Q: What surface of the target does the binder cover?

A: The nanobody covers a patch of helices and loops on the FAD assembly factor SdhE from Pseudomonadota, where hydrophobic and charged side chains lie together. Every structure and outcome here is computed, with nothing measured.

Q: The target sequence is MDNQLLLKKILYRSKYRGCKETDFLLGNFFTNHAQDLEQYDLELCEDFLNEDDMMIYDWIVTKDDFPKKYQKIILAIRNFHDINR

The starting nanobody, numbered sequentially rather than by an antibody scheme, is QVQLVESGGGPVEAGGSLRLSCAASGRNLRFYTLAWFRQAPGKEREFLSVLRLLINEISIADSVKGRFTMSRDPAKITVYLQMNGLKPEDTAVYYCAARKRGFRDDSREPSEYDDWGQGTQVTVSS

Co-folded model of the target and the binder:
Amino acid sequence: MDNQLLLKKILYRSKYRGCKETDFLLGNFFTNHAQDLEQYDLELCEDFLNEDDMMIYDWIVTKDDFPKKYQKIILAIRNFHDINR
Amino acid sequence: QVQLVESGGGPVEAGGSLRLSCAASGRNLRFYTLAWFRQAPGKEREFLSVLRLLINEISIADSVKGRFTMSRDPAKITVYLQMNGLKPEDTAVYYCAARKRGFRDDSREPSEYDDWGQGTQVTVSS
Repeated sequence: MDNQLLLKKILYRSKYRGCKETDFLLGNFFTNHAQDLEQYDLELCEDFLNEDDMMIYDWIVTKDDFPKKYQKIILAIRNFHDINR
Repeated sequence: QVQLVESGGGPVEAGGSLRLSCAASGRNLRFYTLAWFRQAPGKEREFLSVLRLLINEISIADSVKGRFTMSRDPAKITVYLQMNGLKPEDTAVYYCAARKRGFRDDSREPSEYDDWGQGTQVTVSS
């Protein structure tokens, strides 16, 4: 899958998840960072977006711990939304 | 942990109005769900209204729709319950509650809420 197609898939999946809270958290972050998403591994972004919404929400908002492979993305989303830990 | 402090309760005559306040504080509060419940003597806690703070969505229980409204102060995390046309059966302790996860379908269940205020008594005389 070329990077442009993968980027479009990432942006679509981040905005349309069926849970309004995760639509907001993920859609706003990925749309705002569309021009520089390559600093994150695009396949890793896709893997992250395939995780369960409840787990993603917890990693960003409520829990102290998260999978180390997603650390860069999770910390970036927290910083974007000004979530203090 | 979210700290919740209710105020505005008291005695009121039937047909009257009261406005309850819930001052909420805590880390990442904007990602919480806040709700109003009440508990009449000898009864289970009853859902009244809920606010999903992140998306600013309010739902009201059918039993009080048209008489009660929920709102918030956009400058602070203070939520209100405006109660109009009060009846003796509205006599109860009114609770503010907070829930960390704002997207579960069963947000109307008291057992889903993590933090509770101490409650404020509303007594409606006939």

The binder's Arg52, in CDR2, forms a salt bridge with the target's Glu21. What does R52S do?

A: Predicted affinity is lower. No reliable bound structure emerges, but serine cannot supply the charge that pairs with Glu21.

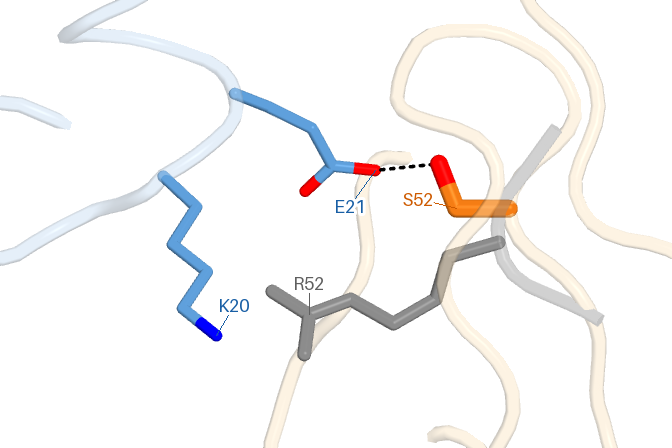
R52S near the target's Lys20 and Glu21, with the old side chain gray, the new one orange and target residues blue. Dashes in these pictures mark polar contacts in a single prediction; a bond that most other predictions lack is treated as absent in the text.

Q: In CDR1, Phe31 rests against the target's Leu25, Val61 and Ile83, and its backbone hydrogen-bonds to Tyr57. What about F31W?

A: It ranks higher and becomes the current lead. Tryptophan keeps those contacts and also packs against the target's Phe24, Tyr57 and His81, while the binder's Leu54 leaves Leu25. The larger ring probably fills this hydrophobic hollow better.

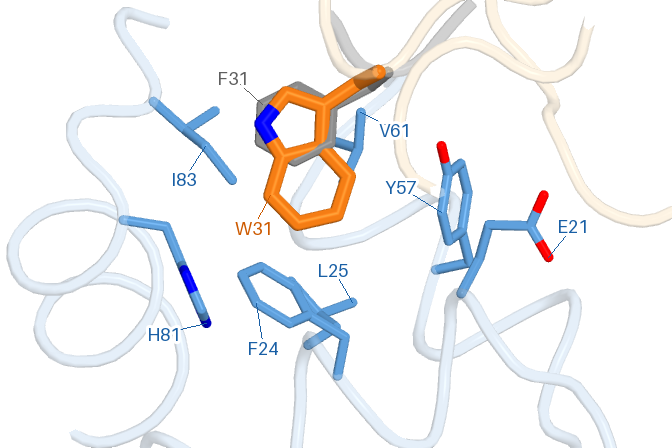
F31W among the target's Phe24, Leu25, Tyr57, Val61, His81 and Ile83.

Q: K100A+R101G alters CDR3, where Lys100 touches the target's Thr62, and Arg101 touches Met54 and pairs with Asp58. How does it fare?

A: It brings a predicted gain, and both replacements carry forward. Ala100 meets the target's Tyr57, and Gly101 only grazes the surface. The binder's Asn28 gains hydrogen bonds, though its Phe103 loses packing. Smaller residues may let the loops settle differently, but neither replacement can be credited alone.

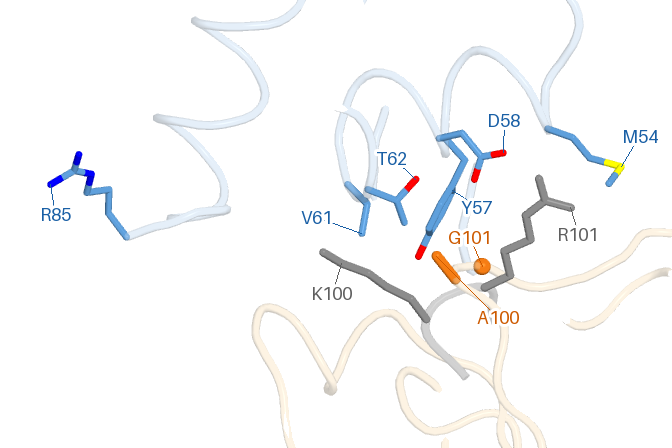
K100A+R101G near the target's Met54, Tyr57, Asp58 and Thr62.

Q: Leu54 lies against the target's Glu21 and Phe24, while Gly102 skims Cys19 and Glu21. What comes of L54R+G102T?

A: This mutant ranks lower. Arg54 retains only Phe24, and Thr102 touches the target's Tyr57. Either a charge beside the aromatic ring or added bulk in CDR3 could be responsible.

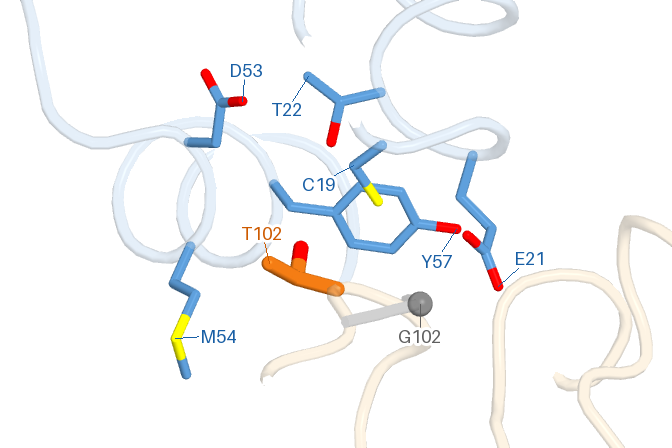
G102T near the target's Cys19, Glu21, Met54 and Tyr57.

Q: And R52G, at the arginine paired with the target's Glu21?

A: The predicted loss is large. Glycine hardly reaches Glu21, and the binder's Asn28 loses a hydrogen bond. Together with the serine result, this suggests the salt bridge is an anchor.

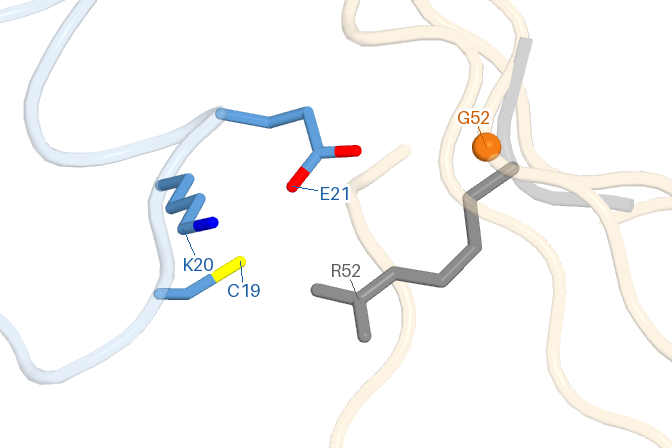
R52G near the target's Cys19, Lys20 and Glu21.

Q: Arg108, in CDR3, has no lasting contact with the target. What happens with R108Y?

A: It is expected to enhance affinity and joins the current lead. Tyrosine makes no lasting contact either, although the binder's Tyr32 now meets the target's Thr62. The effect may be indirect, as contacts at this position do not explain it.

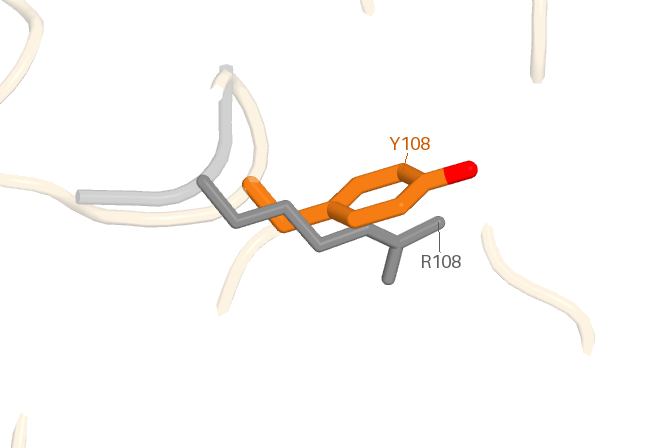
R108Y, with no target residue close enough to be drawn.

Q: G102P replaces the glycine that skims the target's Cys19 and Glu21. What is the result?

A: Predicted affinity is lower, even though proline packs against the target's Cys19, Glu21, Met54 and Tyr57. The loop may need glycine's small size or backbone freedom more than extra contacts.

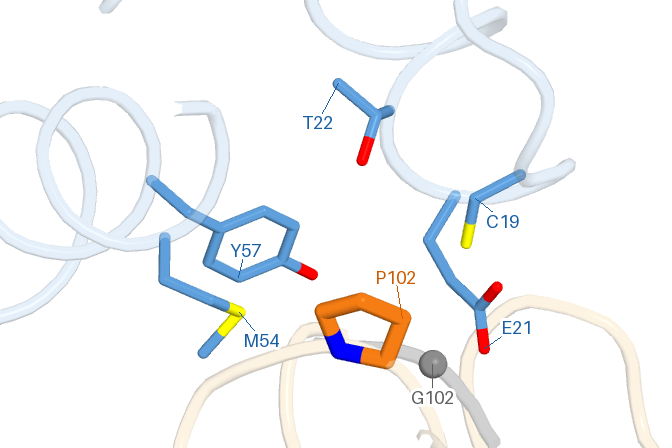
G102P near the target's Cys19, Glu21, Met54 and Tyr57.

Q: Arg27 leans on the target's Asn84, and Trp31 occupies the hydrophobic hollow. How does R27S+W31L compare?

A: It ranks far lower. Ser27 loses Asn84. Leu31 keeps the backbone hydrogen bond but packs only against the target's Val61 and Ile83. An underfilled hollow is plausible, though both replacements may contribute.

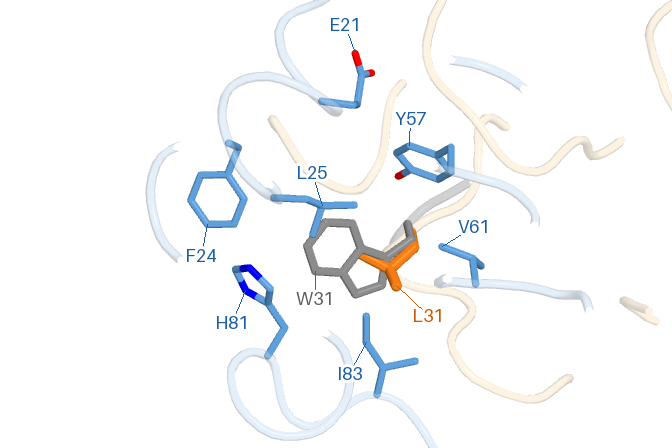
W31L among the target's Phe24, Leu25, Tyr57, Val61 and Ile83.

Q: Trp31 spans the target's Phe24, Leu25, Tyr57, Val61, His81 and Ile83. What does the reversion W31F do?

A: It gives a predicted loss. Phenylalanine touches the same residues here, but the binder's Asn28 loses its hydrogen bond to the target's Val61 backbone. Tryptophan's bulk may make a snugger fit that also positions CDR1.

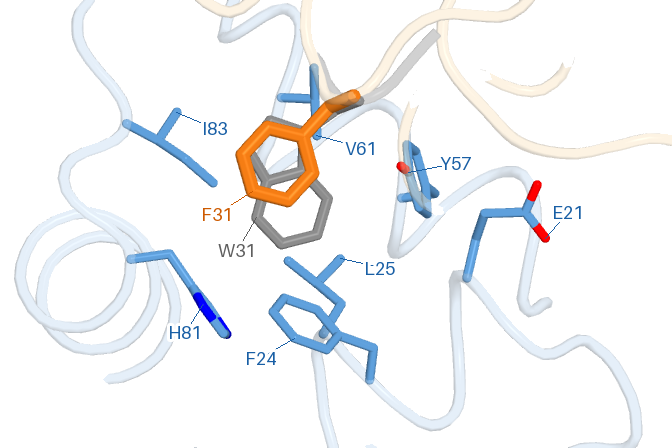
W31F among the target's Phe24, Leu25, Tyr57, Val61, His81 and Ile83.

Q: What about R27G alone, at the arginine resting on the target's Asn84?

A: That is expected to reduce affinity. The Asn84 contact disappears with no other contact changing, so the long side chain seems useful, whether for packing or for steadying the loop.

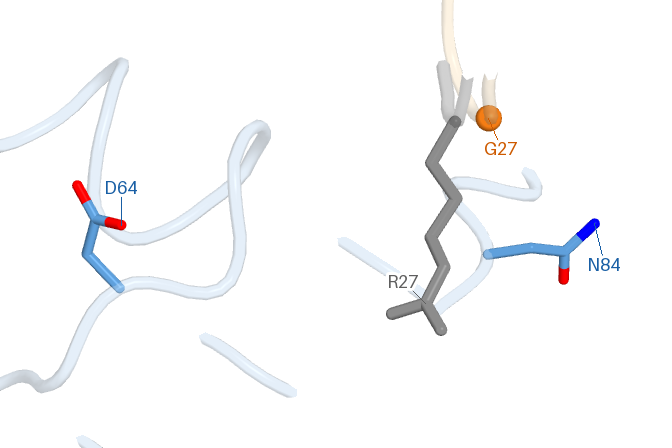
R27G near the target's Asp64 and Asn84.

Q: W31H+R104I changes the tryptophan in the hollow and a CDR3 arginine touching the target's Met54. Where does it rank?

A: Far lower, with no dependable model of the complex. Histidine is smaller and more polar than tryptophan, which could suit the hollow poorly, but the share due to R104I is unknown.

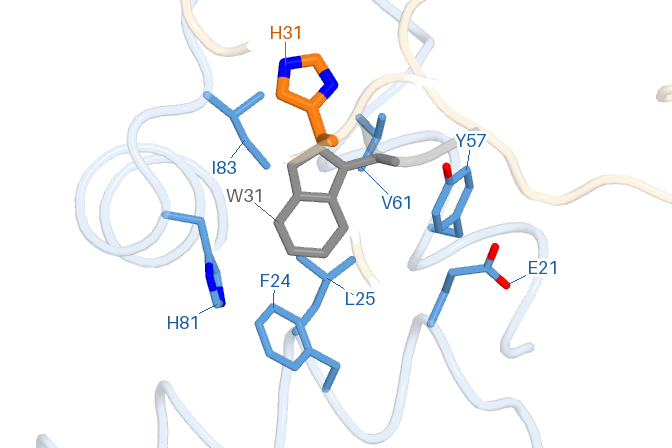
W31H near the target's Phe24, Leu25, Tyr57 and His81.

Q: And W31D, at that same ring between the target's Leu25, Val61 and Ile83?

A: Predicted affinity is much lower, and the binding arrangement is uncertain. Aspartate would likely give up the ring's packing and put a charge among hydrophobic side chains.

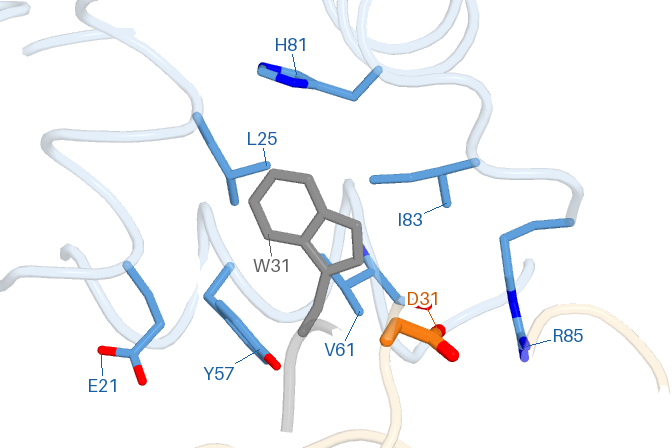
W31D near the target's Leu25, Tyr57, Val61 and Ile83.

Q: In CDR1, Asn28 hydrogen-bonds to the target's Val61 backbone and to Asn84's backbone and side chain, and touches Ile83. How does N28S do?

A: The mutant ranks lower. Serine merely brushes Ile83 and Asn84. It is probably too short to bridge these partners as asparagine's amide does.

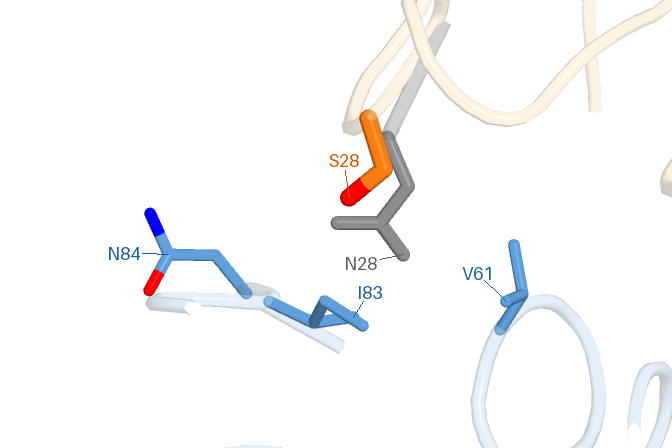
N28S near the target's Val61, Ile83 and Asn84.

Q: Ala100 sits against the target's Tyr57, and Gly102 lies close to Cys19 and Glu21. What follows from A100D+G102W?

A: A large predicted loss, without a trustworthy bound structure. Aspartate brings negative charge toward a surface carrying the target's Asp58, and tryptophan may crowd the loop. Their effects cannot be separated.

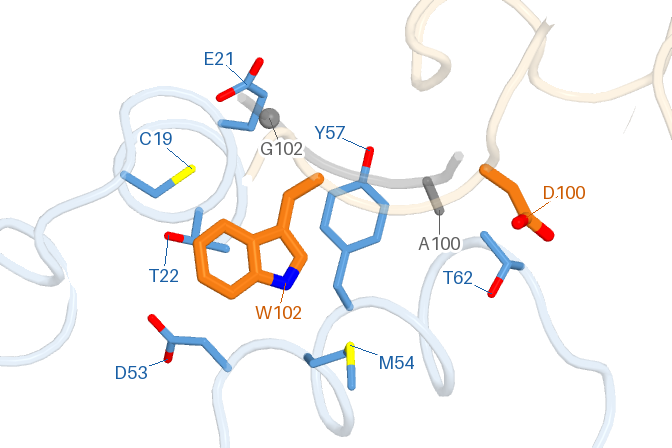
A100D+G102W near the target's Cys19, Glu21, Met54, Tyr57 and Thr62.

Q: Phe103, in CDR3, now only grazes the target's Glu21. What does F103R do?

A: Predicted affinity is higher, making this mutant the current lead. Arg103 packs against the target's Met54 and forms a salt bridge with Asp58, the partners Arg101 once had. The binder's Gly102 backbone also hydrogen-bonds to the target's Glu21, and its Arg104 to the Arg17 backbone. Arginine's reach and charge appear to secure the loop.

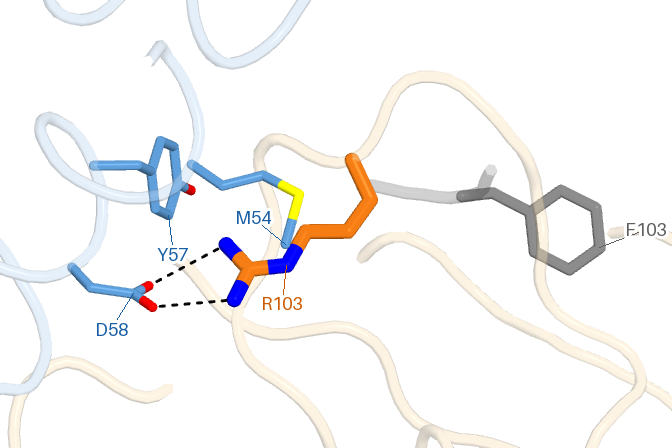
F103R near the target's Met54, Tyr57 and Asp58, with the old binder laid onto the new pose.

Q: Leu54, in CDR2, contacts the target's Glu21 and Phe24. What about L54Y?

A: It ranks far lower. Tyrosine keeps only Phe24, the binder's Arg52 loses its salt bridge, and its Arg27 leaves the target's Asn84. The bulkier ring may push the binder out of register.

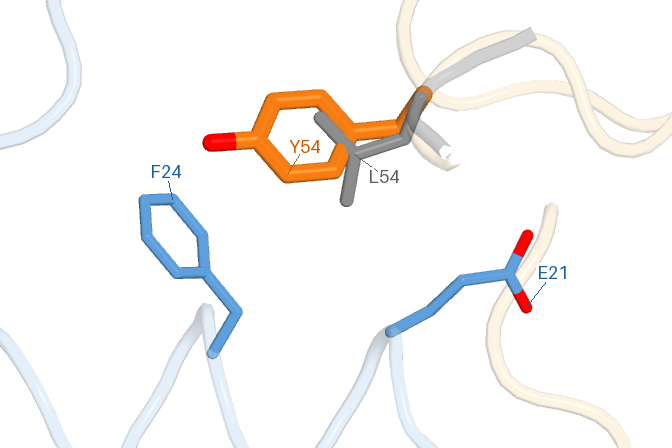
L54Y beside the target's Glu21 and Phe24.

Q: Gly101 lightly touches the target's Glu21 and Tyr57. How does G101I fare?

A: It is expected to reduce affinity sharply. Isoleucine packs against both, but the binder loses Gly102's hydrogen bond, Arg103's salt bridge and Arg27's contact. A branched side chain probably distorts the loop.

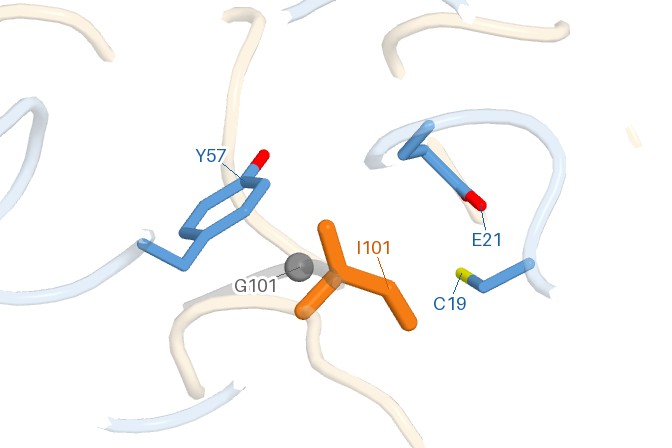
G101I near the target's Cys19, Glu21 and Tyr57.

Q: Which design is best overall?

A: The one carrying F31W+K100A+R101G+F103R+R108Y, which ranks far higher than the start and has a confidently predicted interface. Its sequence is QVQLVESGGGPVEAGGSLRLSCAASGRNLRWYTLAWFRQAPGKEREFLSVLRLLINEISIADSVKGRFTMSRDPAKITVYLQMNGLKPEDTAVYYCAARAGGRRDDSYEPSEYDDWGQGTQVTVSS

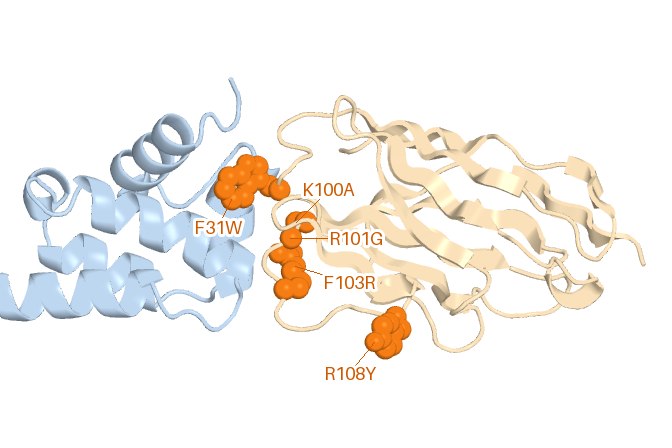
The final complex, target pale blue and binder pale orange, with side chains that differ from the start as orange spheres.

Q: What does this target want from a binder?

A: The predictions favor a large aromatic at binder position 31, tryptophan above the others tried, in the hollow lined by the target's Phe24, Leu25, Tyr57, Val61, His81 and Ile83. They favor arginines at 52 and 103, pairing with the target's Glu21 and Asp58. At the edge, the binder's Asn28 supplies hydrogen bonds and its Arg27 rests on the target's Asn84.

Small residues at binder positions 100 to 102 and leucine at 54 fit best among those tried, and tyrosine at 108 helps for unclear reasons. The predictions disfavor small or charged residues at 31, shortening 27, 28 or 52, and bulk at 54, 101 or 102, where added packing can fail to help or displace existing polar contacts.